Engineer: The target is acetolactate synthase from Opitutae, possibly just one domain of it. The site is mostly a surface of strands and adjoining loops, and the binder is an 82-residue minibinder.

Target sequence: MTRLSISRSPGTASVRQFAIYSENKVGRLNDVISNLRGHGVHIMALTTLETTDVTIVRMIPNYPSSARKALEQESFSFVECPIVAVELNTEEDLPIVTSALLEAEINIHYLYPFLSRPNGKSALAMRVEDVDVAIDTLTRRQIKVLSLEDITR

Starting binder: NSSSSSGGGMTPEQAKELIKKLRAIVRKRGEEEGRSKKTQRRHLKAILQYLLQDAKSQDADELERTLRIVRDAIEELDEEDQ

The two are predicted to dock like this:
């Protein structure tokens, strides 16, 4: 019992996603990216979801506090939430991850790969219904879940 | 302003402000493109559904109030379609 793996403590267990709601106009995605980089924020992972009038830019910064300040300073509209990030050694790990969550009946709302390679390995971000349960499930199956500490730099 | 919370979620006040901005964007572009009010509501509802999904967090103060505000906005759009 005392040897069970458990989630990391708050603040070091949870990677943060920022979802930035930007009007669909030429150059607006570049404005978001340039603003973050101009404030020294590294974008570890990024994906977009375009709707008719708004594009939702979902990204994972290396430093959430710096990203928050940068976005607030420039008056961007955004939401942040915890997201699950896992290491992948090979593409064969992907079905292992998705099968583990399926067996635990955890819905995956969406996923996207990291641009960077924390610890030299590929990584995958997943937005799930229950982050704490997902982390516990993946950890019990020996899947490396990335923490803020793993992506900070 | 209040302390810098790291509770991981949009506040109720931020939700109201964001919904107002999104509604204004959809209205402006819908008017430019000659879209009906019903079409504008459909487009806004899609955005708000994504916002609801993005706003969920595990440990945010006032999370339930925040999600209620987004859900109420979605329900209002559905009622206007009646």
């Amino acid at each position: 019992m005392t040897r069970l793996s458990i989630s990391r403590s708050p603040g070091t267990a949870s990677v943060r996603q920022f979802a930035i709601y930007s009007e669909n106009k030429v150059g607006r995605l570049n404005d978001v990216i340039s603003n973050l980089r101009g404030h020294g924020v590294h974008i570890m992972a990024l994906t977009t979801l375009e709707t008719t009038d708004v594009t939702i830019v979902r990204m994972i910064p290396n430093y959430p506090s710096s990203a928050r300040k940068a976005l607030e300073q420039e008056s961007f509209s955004f939401v942040e939430c915890p997201i699950v990030a896992v290491e992948l050694n090979t593409e064969e790990d992907l079905p292992i991850v998705t099968s583990a969550l399926l067996e635990a009946e955890i819905n995956i709302h969406y996923l996207y790969p990291f641009l960077s390679r924390p610890n030299g390995k590929s990584a995958l971000a997943m937005r799930v219904e229950d982050v704490d349960v997902a982390i516990d499930t993946l950890t019990r199956r020996q899947i490396k879940v990335l923490s803020l500490e793993d992506i900070t730099r | 302003n209040s302390s810098s919370s790291s509770g991981g979620g949009m506040t109720p006040e931020q939700a109201k402000e964001l919904i107002k901005k999104l509604r204004a964007i959809v209205r402006k572009r819908g008017e430019e493109e000659g879209r009906s009010k019903k079409t504008q509501r459909r487009h806004l509802k899609a955005i708000l559904q994504y916002l609801l999904q993005d706003a969920k967090s595990q440990d945010a103060d006032e999370l339930e109030r925040t999600l209620r505000i987004v859900r109420d906005a979605i329900e209002e759009l559905d009622e206007e379609d009646q």

How do they meet?

Analyst: Every structure and outcome here is a computer prediction, with nothing measured at the bench. Two binder helices cover the site, gathering L22, I47 and L51 around target Y21. Binder R29 and R35 form salt bridges with target D53, and binder D54 pairs with target R58. I mark target residues as such; the rest belong to the binder.

Engineer: What happens with L22A in the first helix and L51H in the second?

Analyst: The pair is predicted to be very harmful. Both leucines originally rest against target Y21, and L22 also meets target V54. The variant cannot be placed reliably. Shrinking one leucine and making the other polar probably weakens this hydrophobic patch, though their effects can't be separated.

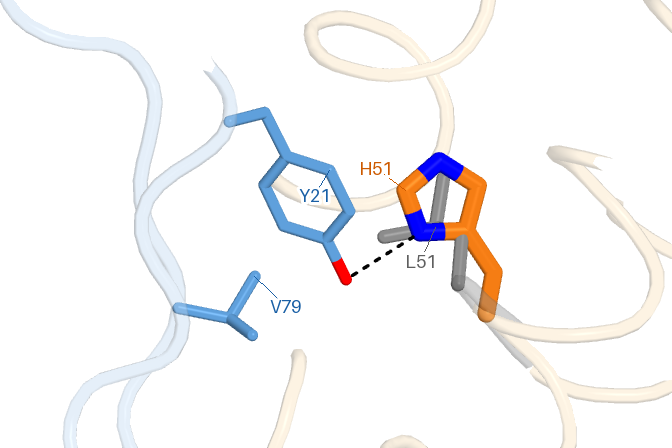
L51H beside target Y21 and V79, with the old side chain gray, the new one orange and target residues blue. Throughout, dashed lines are the polar contacts of just the one model drawn; the discussion ignores those that don't recur across predictions.

Engineer: And S57A, at the end of the second helix?

Analyst: That is predicted to be helpful, and becomes the best design so far. Serine only grazes target P82, whereas alanine sits against target C81 and R127. Nearby, D59 gains a salt bridge to target R16 and contact with target P82. A small nonpolar group seems to seat this end better.

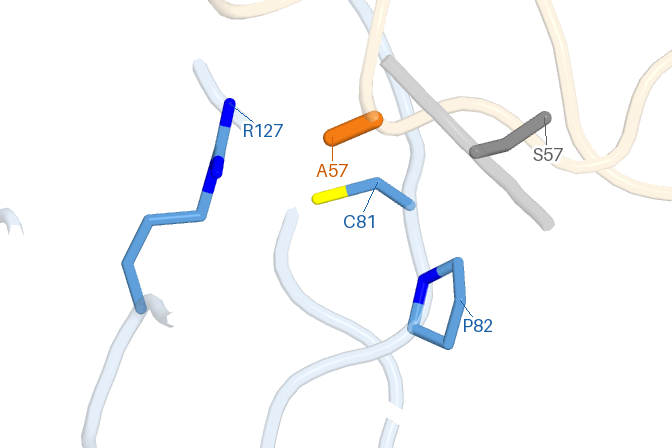
S57A with target C81, P82 and R127.

Engineer: Keeping A57, what about L22V with the loop edit D59Y?

Analyst: Together they are predicted to be harmful. The shorter valine loses target Y21 and scarcely reaches target V54. Tyrosine keeps target P82 but trades the salt bridge with target R16 for a hydrogen bond to target D132. Either edit could be responsible.

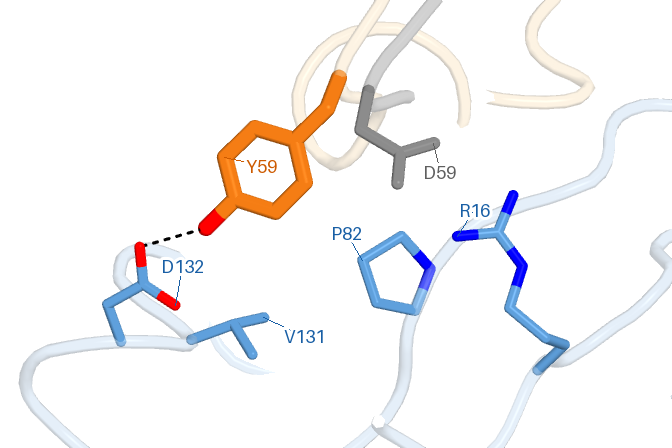
D59Y among target R16, P82, V131 and D132.

Engineer: How does L22F fare with Q58D, in that same loop?

Analyst: The prediction is strongly harmful. Phenylalanine retains target Y21 but not target V54, while aspartate gives up glutamine's contact with target V79. I47 also loses target Y21, and L51 its backbone hydrogen bond there, so the larger ring may be displacing its neighbours.

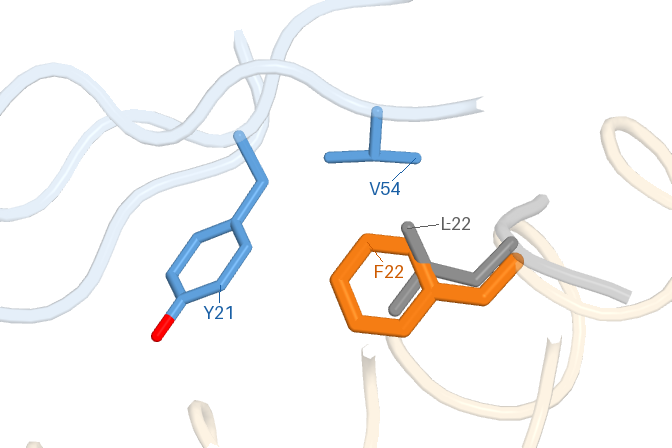
L22F next to target Y21 and V54.

Engineer: What do I25F and V26L do in the first helix?

Analyst: They are predicted to do substantial harm. Position 25 keeps target E23 and adds target D53 and V54, while position 26 stays on target D53. However, K28 loses its salt bridge to target E23, and R29 its hydrogen bond to the backbone of target N24. The added bulk may shift the helix.

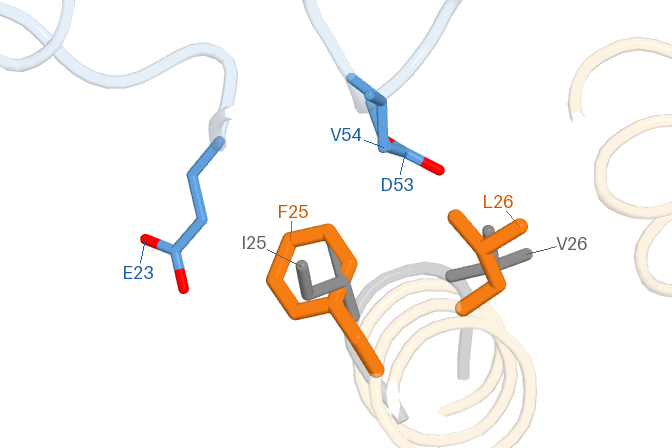
I25F and V26L facing target E23, D53 and V54.

Engineer: What about A55L, in the second helix?

Analyst: It is predicted to be harmless, with no real gain, so it isn't kept. Leucine lies against target V79, which alanine only brushes. There seems to be room here, but little reward for filling it.

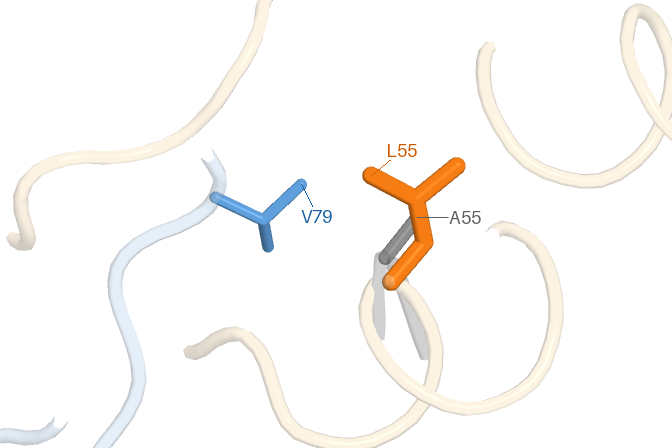
A55L beside target V79.

Engineer: And A55Y together with I47F, in the same helix?

Analyst: This variant is predicted to be very harmful. I47 normally nestles among target Y21, T51 and V54, with A55 just reaching target V79. With both aromatic rings, no dependable arrangement emerges. Crowding is plausible, but neither edit is isolated.

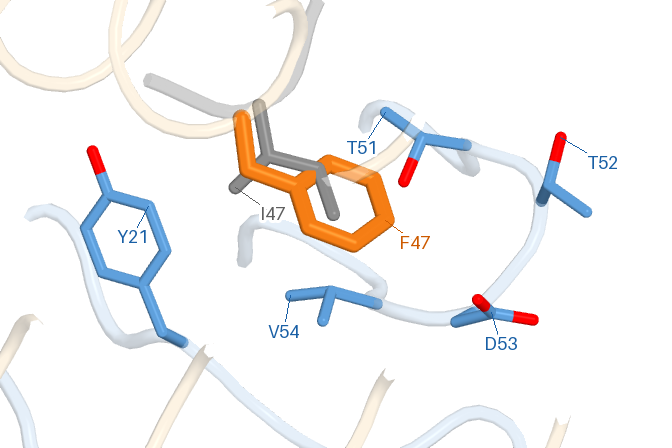
I47F with target Y21, T51 and V54.

Engineer: What comes of I25V with A57R?

Analyst: A large harmful effect is predicted. Valine preserves the contact with target E23. Arginine leaves alanine's place against target C81 and R127, touching target P82 and approaching target R16. Repulsion between the positive charges may contribute.

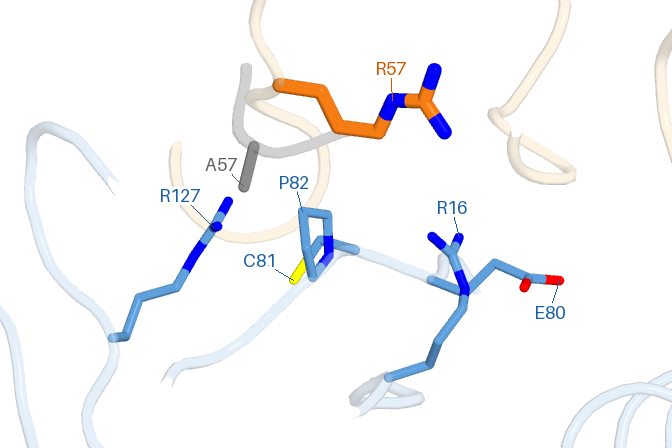
A57R near target R16, C81, P82 and R127.

Engineer: How about V26K alone?

Analyst: It is predicted to be severely harmful. Valine rests against target D53, and with lysine the binder's position becomes uncertain. Although lysine could pair with an aspartate, this spot may need a compact side chain, and R29 and R35 already supply positive charge nearby.

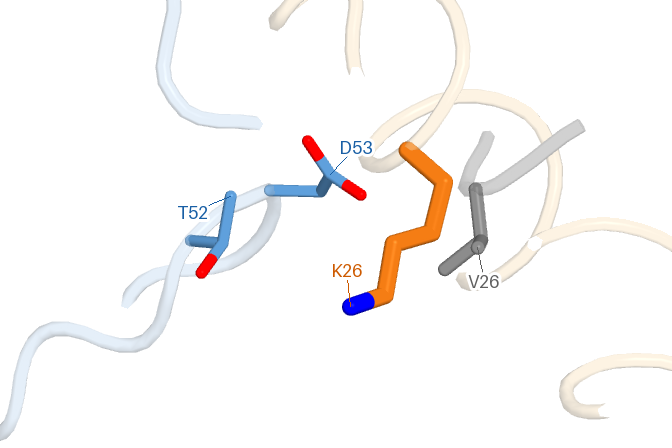
V26K, with the variant laid onto the earlier design's pose, beside target T52 and D53.

Engineer: What about R29Y in the first helix and Y50F in the second?

Analyst: The combination is predicted to be harmful. Phenylalanine keeps the contacts with target L49, T51 and I56. Y29 hydrogen-bonds to target E23, but lacks arginine's salt bridge to target D53 and its bond to the backbone of target N24. That points toward position 29, without clearing Y50F.

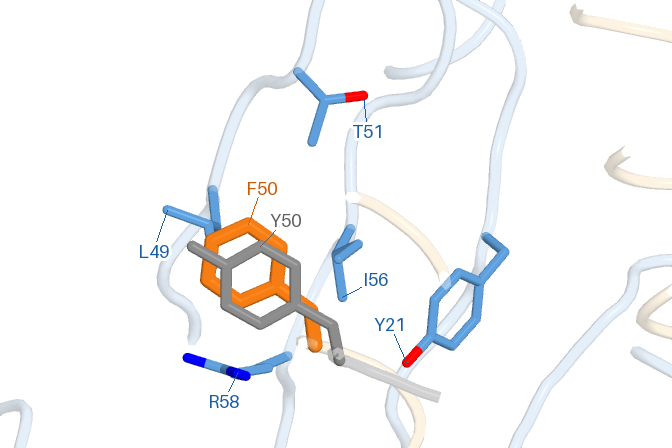
Y50F among target Y21, L49, T51, I56 and R58.

Engineer: And G8A in the opening loop, with K28N in the first helix?

Analyst: These are predicted to be harmless, and aren't carried forward. Glycine's backbone hydrogen bond with target R16 gives way to alanine touching target R68. Asparagine drops both lysine's salt bridge to target E23 and its closeness to positive target K25, so lost attraction and relieved repulsion may cancel.

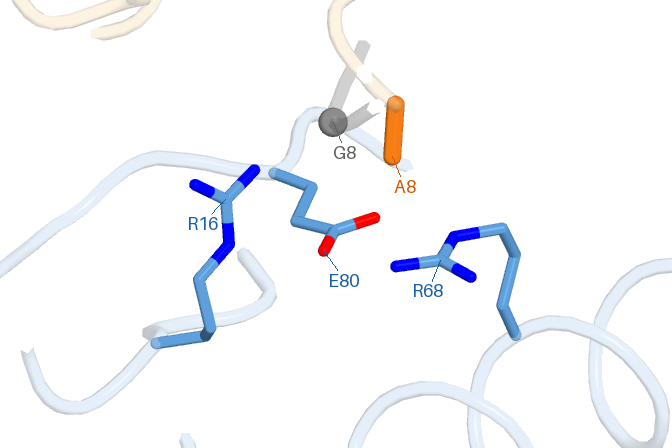
G8A with target R16, R68 and E80.

Engineer: What does S6Y do in that opening loop?

Analyst: It comes out as harmless in the prediction, leaving the best design so far unchanged. Neither serine nor tyrosine holds a lasting contact with the target, which probably explains the indifference.

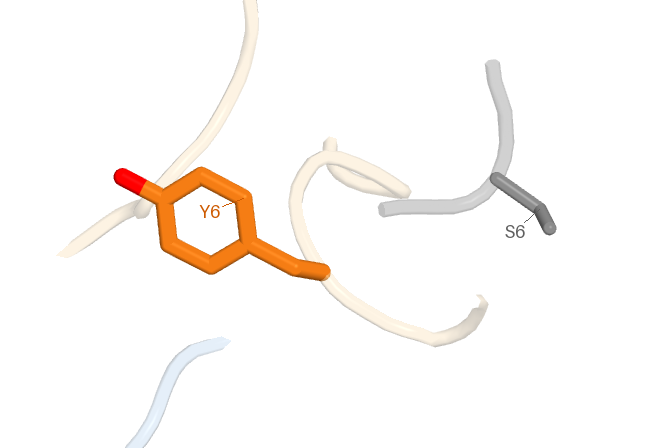
S6Y, with the old binder laid onto the new pose and no target residue close enough to draw.

Engineer: And Q53R, in the second helix?

Analyst: That single edit is predicted to be very harmful. The backbone hydrogen bond with target R127 survives, and arginine adds contact with target H109. But A57 loses target C81 and R127, and D54 shifts from target V79 toward target A19 and Y110. A long, positive side chain may unseat this end of the helix.

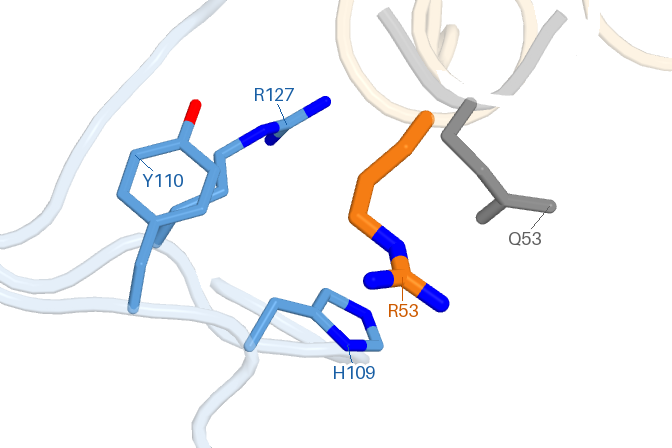
Q53R near target H109, Y110 and R127.

Engineer: What about L18M in the first helix, with Q58M in the loop after the second?

Analyst: The pair is predicted to be helpful, and joins A57 in the best design so far. M18 keeps leucine's contacts with target Y21 and S77 and extends to target F78 and V79. M58 touches target V79, as glutamine does. Flexible, nonpolar methionines plausibly cover this strand better, though neither can take the credit alone.

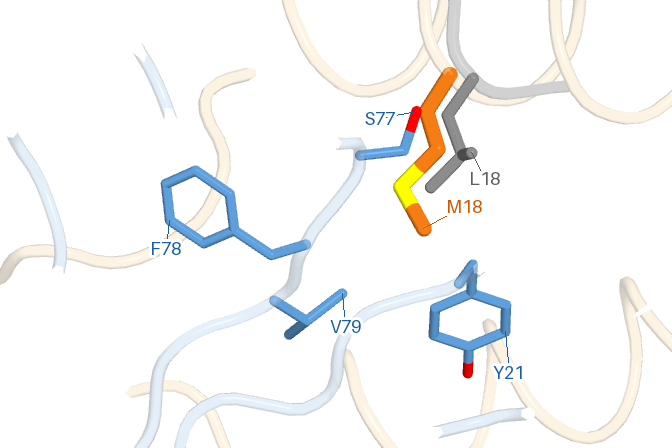
L18M along target Y21, S77, F78 and V79.

Engineer: On that design, how do S4R in the opening loop and Q53D fare?

Analyst: They are predicted to be harmless, and aren't adopted. S4 has no stable partner, and arginine merely skims target E72. Aspartate keeps the backbone hydrogen bond with target R127, which apparently doesn't require glutamine.

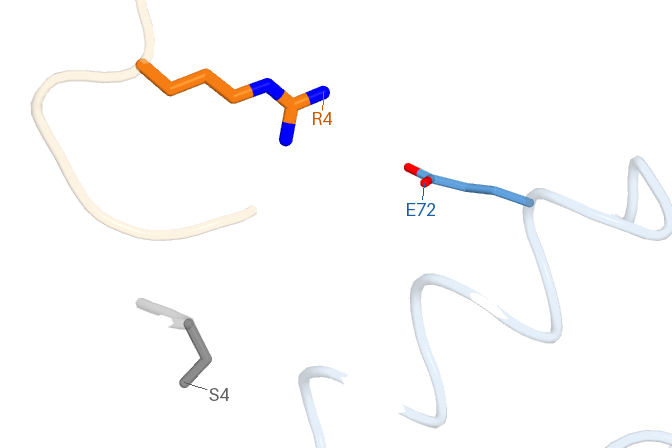
S4R near target E72, with the old binder laid onto the new pose.

Engineer: What happens with L51I?

Analyst: The predicted effect is strongly harmful. Isoleucine retains both the packing and the backbone hydrogen bond with target Y21. Elsewhere, L22 loses target Y21 and V54, and D59 its salt bridge to target R16. Branching closer to the backbone may disturb how the helices sit together.

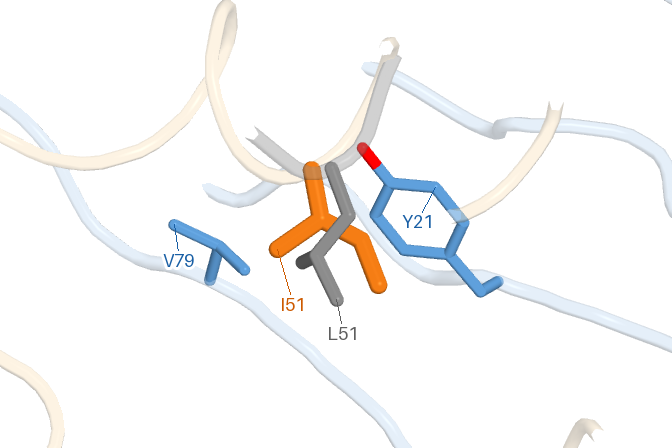
L51I beside target Y21 and V79.

Engineer: And S4R with A46E, in the second helix?

Analyst: This variant is predicted to be harmless but no better, so it is set aside. Position 4 has no consistent contact before or after. Glutamate reaches target T51, which alanine doesn't, while L22 loses target V54.

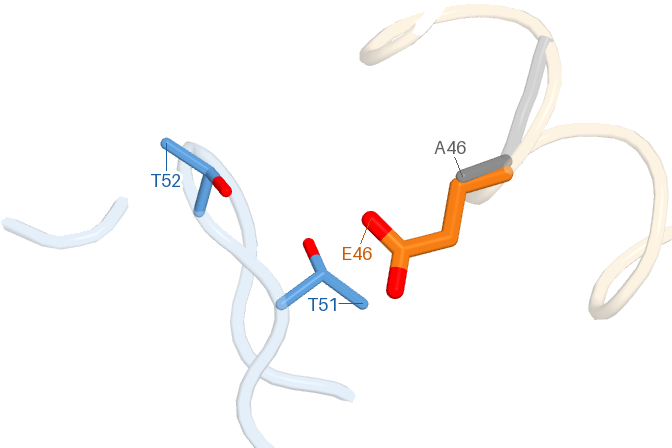
A46E next to target T51 and T52.

Engineer: What about A46E with Q53D?

Analyst: Again the prediction is harmless, and neither edit is kept. Glutamate adds its contact with target T51, and aspartate preserves the backbone bond with target R127. Both positions appear to tolerate negative charge.

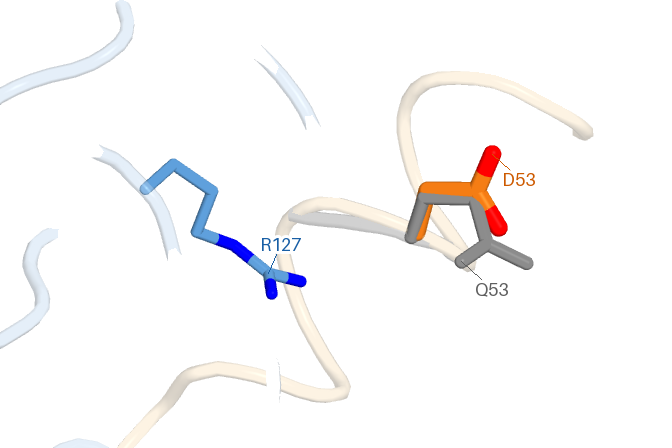
Q53D beside target R127.

Engineer: Which design is best overall?

Analyst: The one carrying L18M, S57A and Q58M. It is predicted to be far better than the start, with a confidently modelled interface.

Final binder: NSSSSSGGGMTPEQAKEMIKKLRAIVRKRGEEEGRSKKTQRRHLKAILQYLLQDAKAMDADELERTLRIVRDAIEELDEEDQ

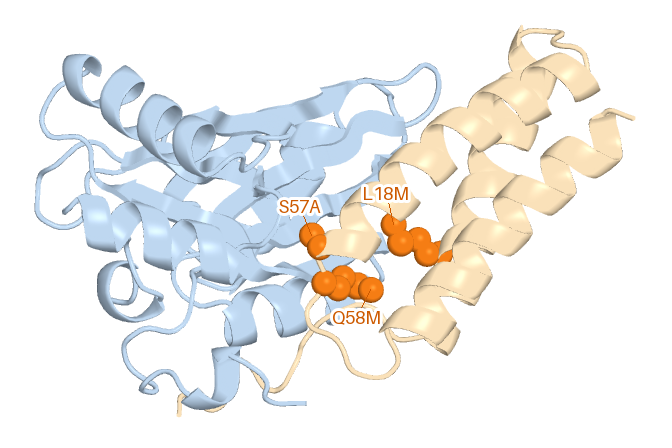
The whole final complex, with the target pale blue, the binder pale orange and side chains that differ from the start as orange spheres.

Engineer: So what does this target want from a binder?

Analyst: The predictions favor a closely fitted hydrophobic centre around target Y21 and V54: leucine at binder positions 22 and 51 and isoleucine at 47, with the ring of Y50 alongside. Shape seems to matter, since even L51I does poorly. They also favor methionines at 18 and 58, as a pair, around target V79, and a small alanine at 57 against target C81 and R127.

Around that centre, the favored design keeps I25 and V26, places R29 and R35 by target D53, and pairs acidic D54 and D59 with target R58 and R16, respectively. The opening loop and positions 28 and 46 tolerate the edits tried, as 55 does leucine and 53 aspartate, without benefit.

The predictions argue against lysine at 26 and arginine at 53. Less certainly, because the edits come in pairs, they argue against arginine at 57, resizing L22, phenylalanine at 25 or 47, and replacing R29 or D59. An added contact seems worth little if it costs the fit elsewhere.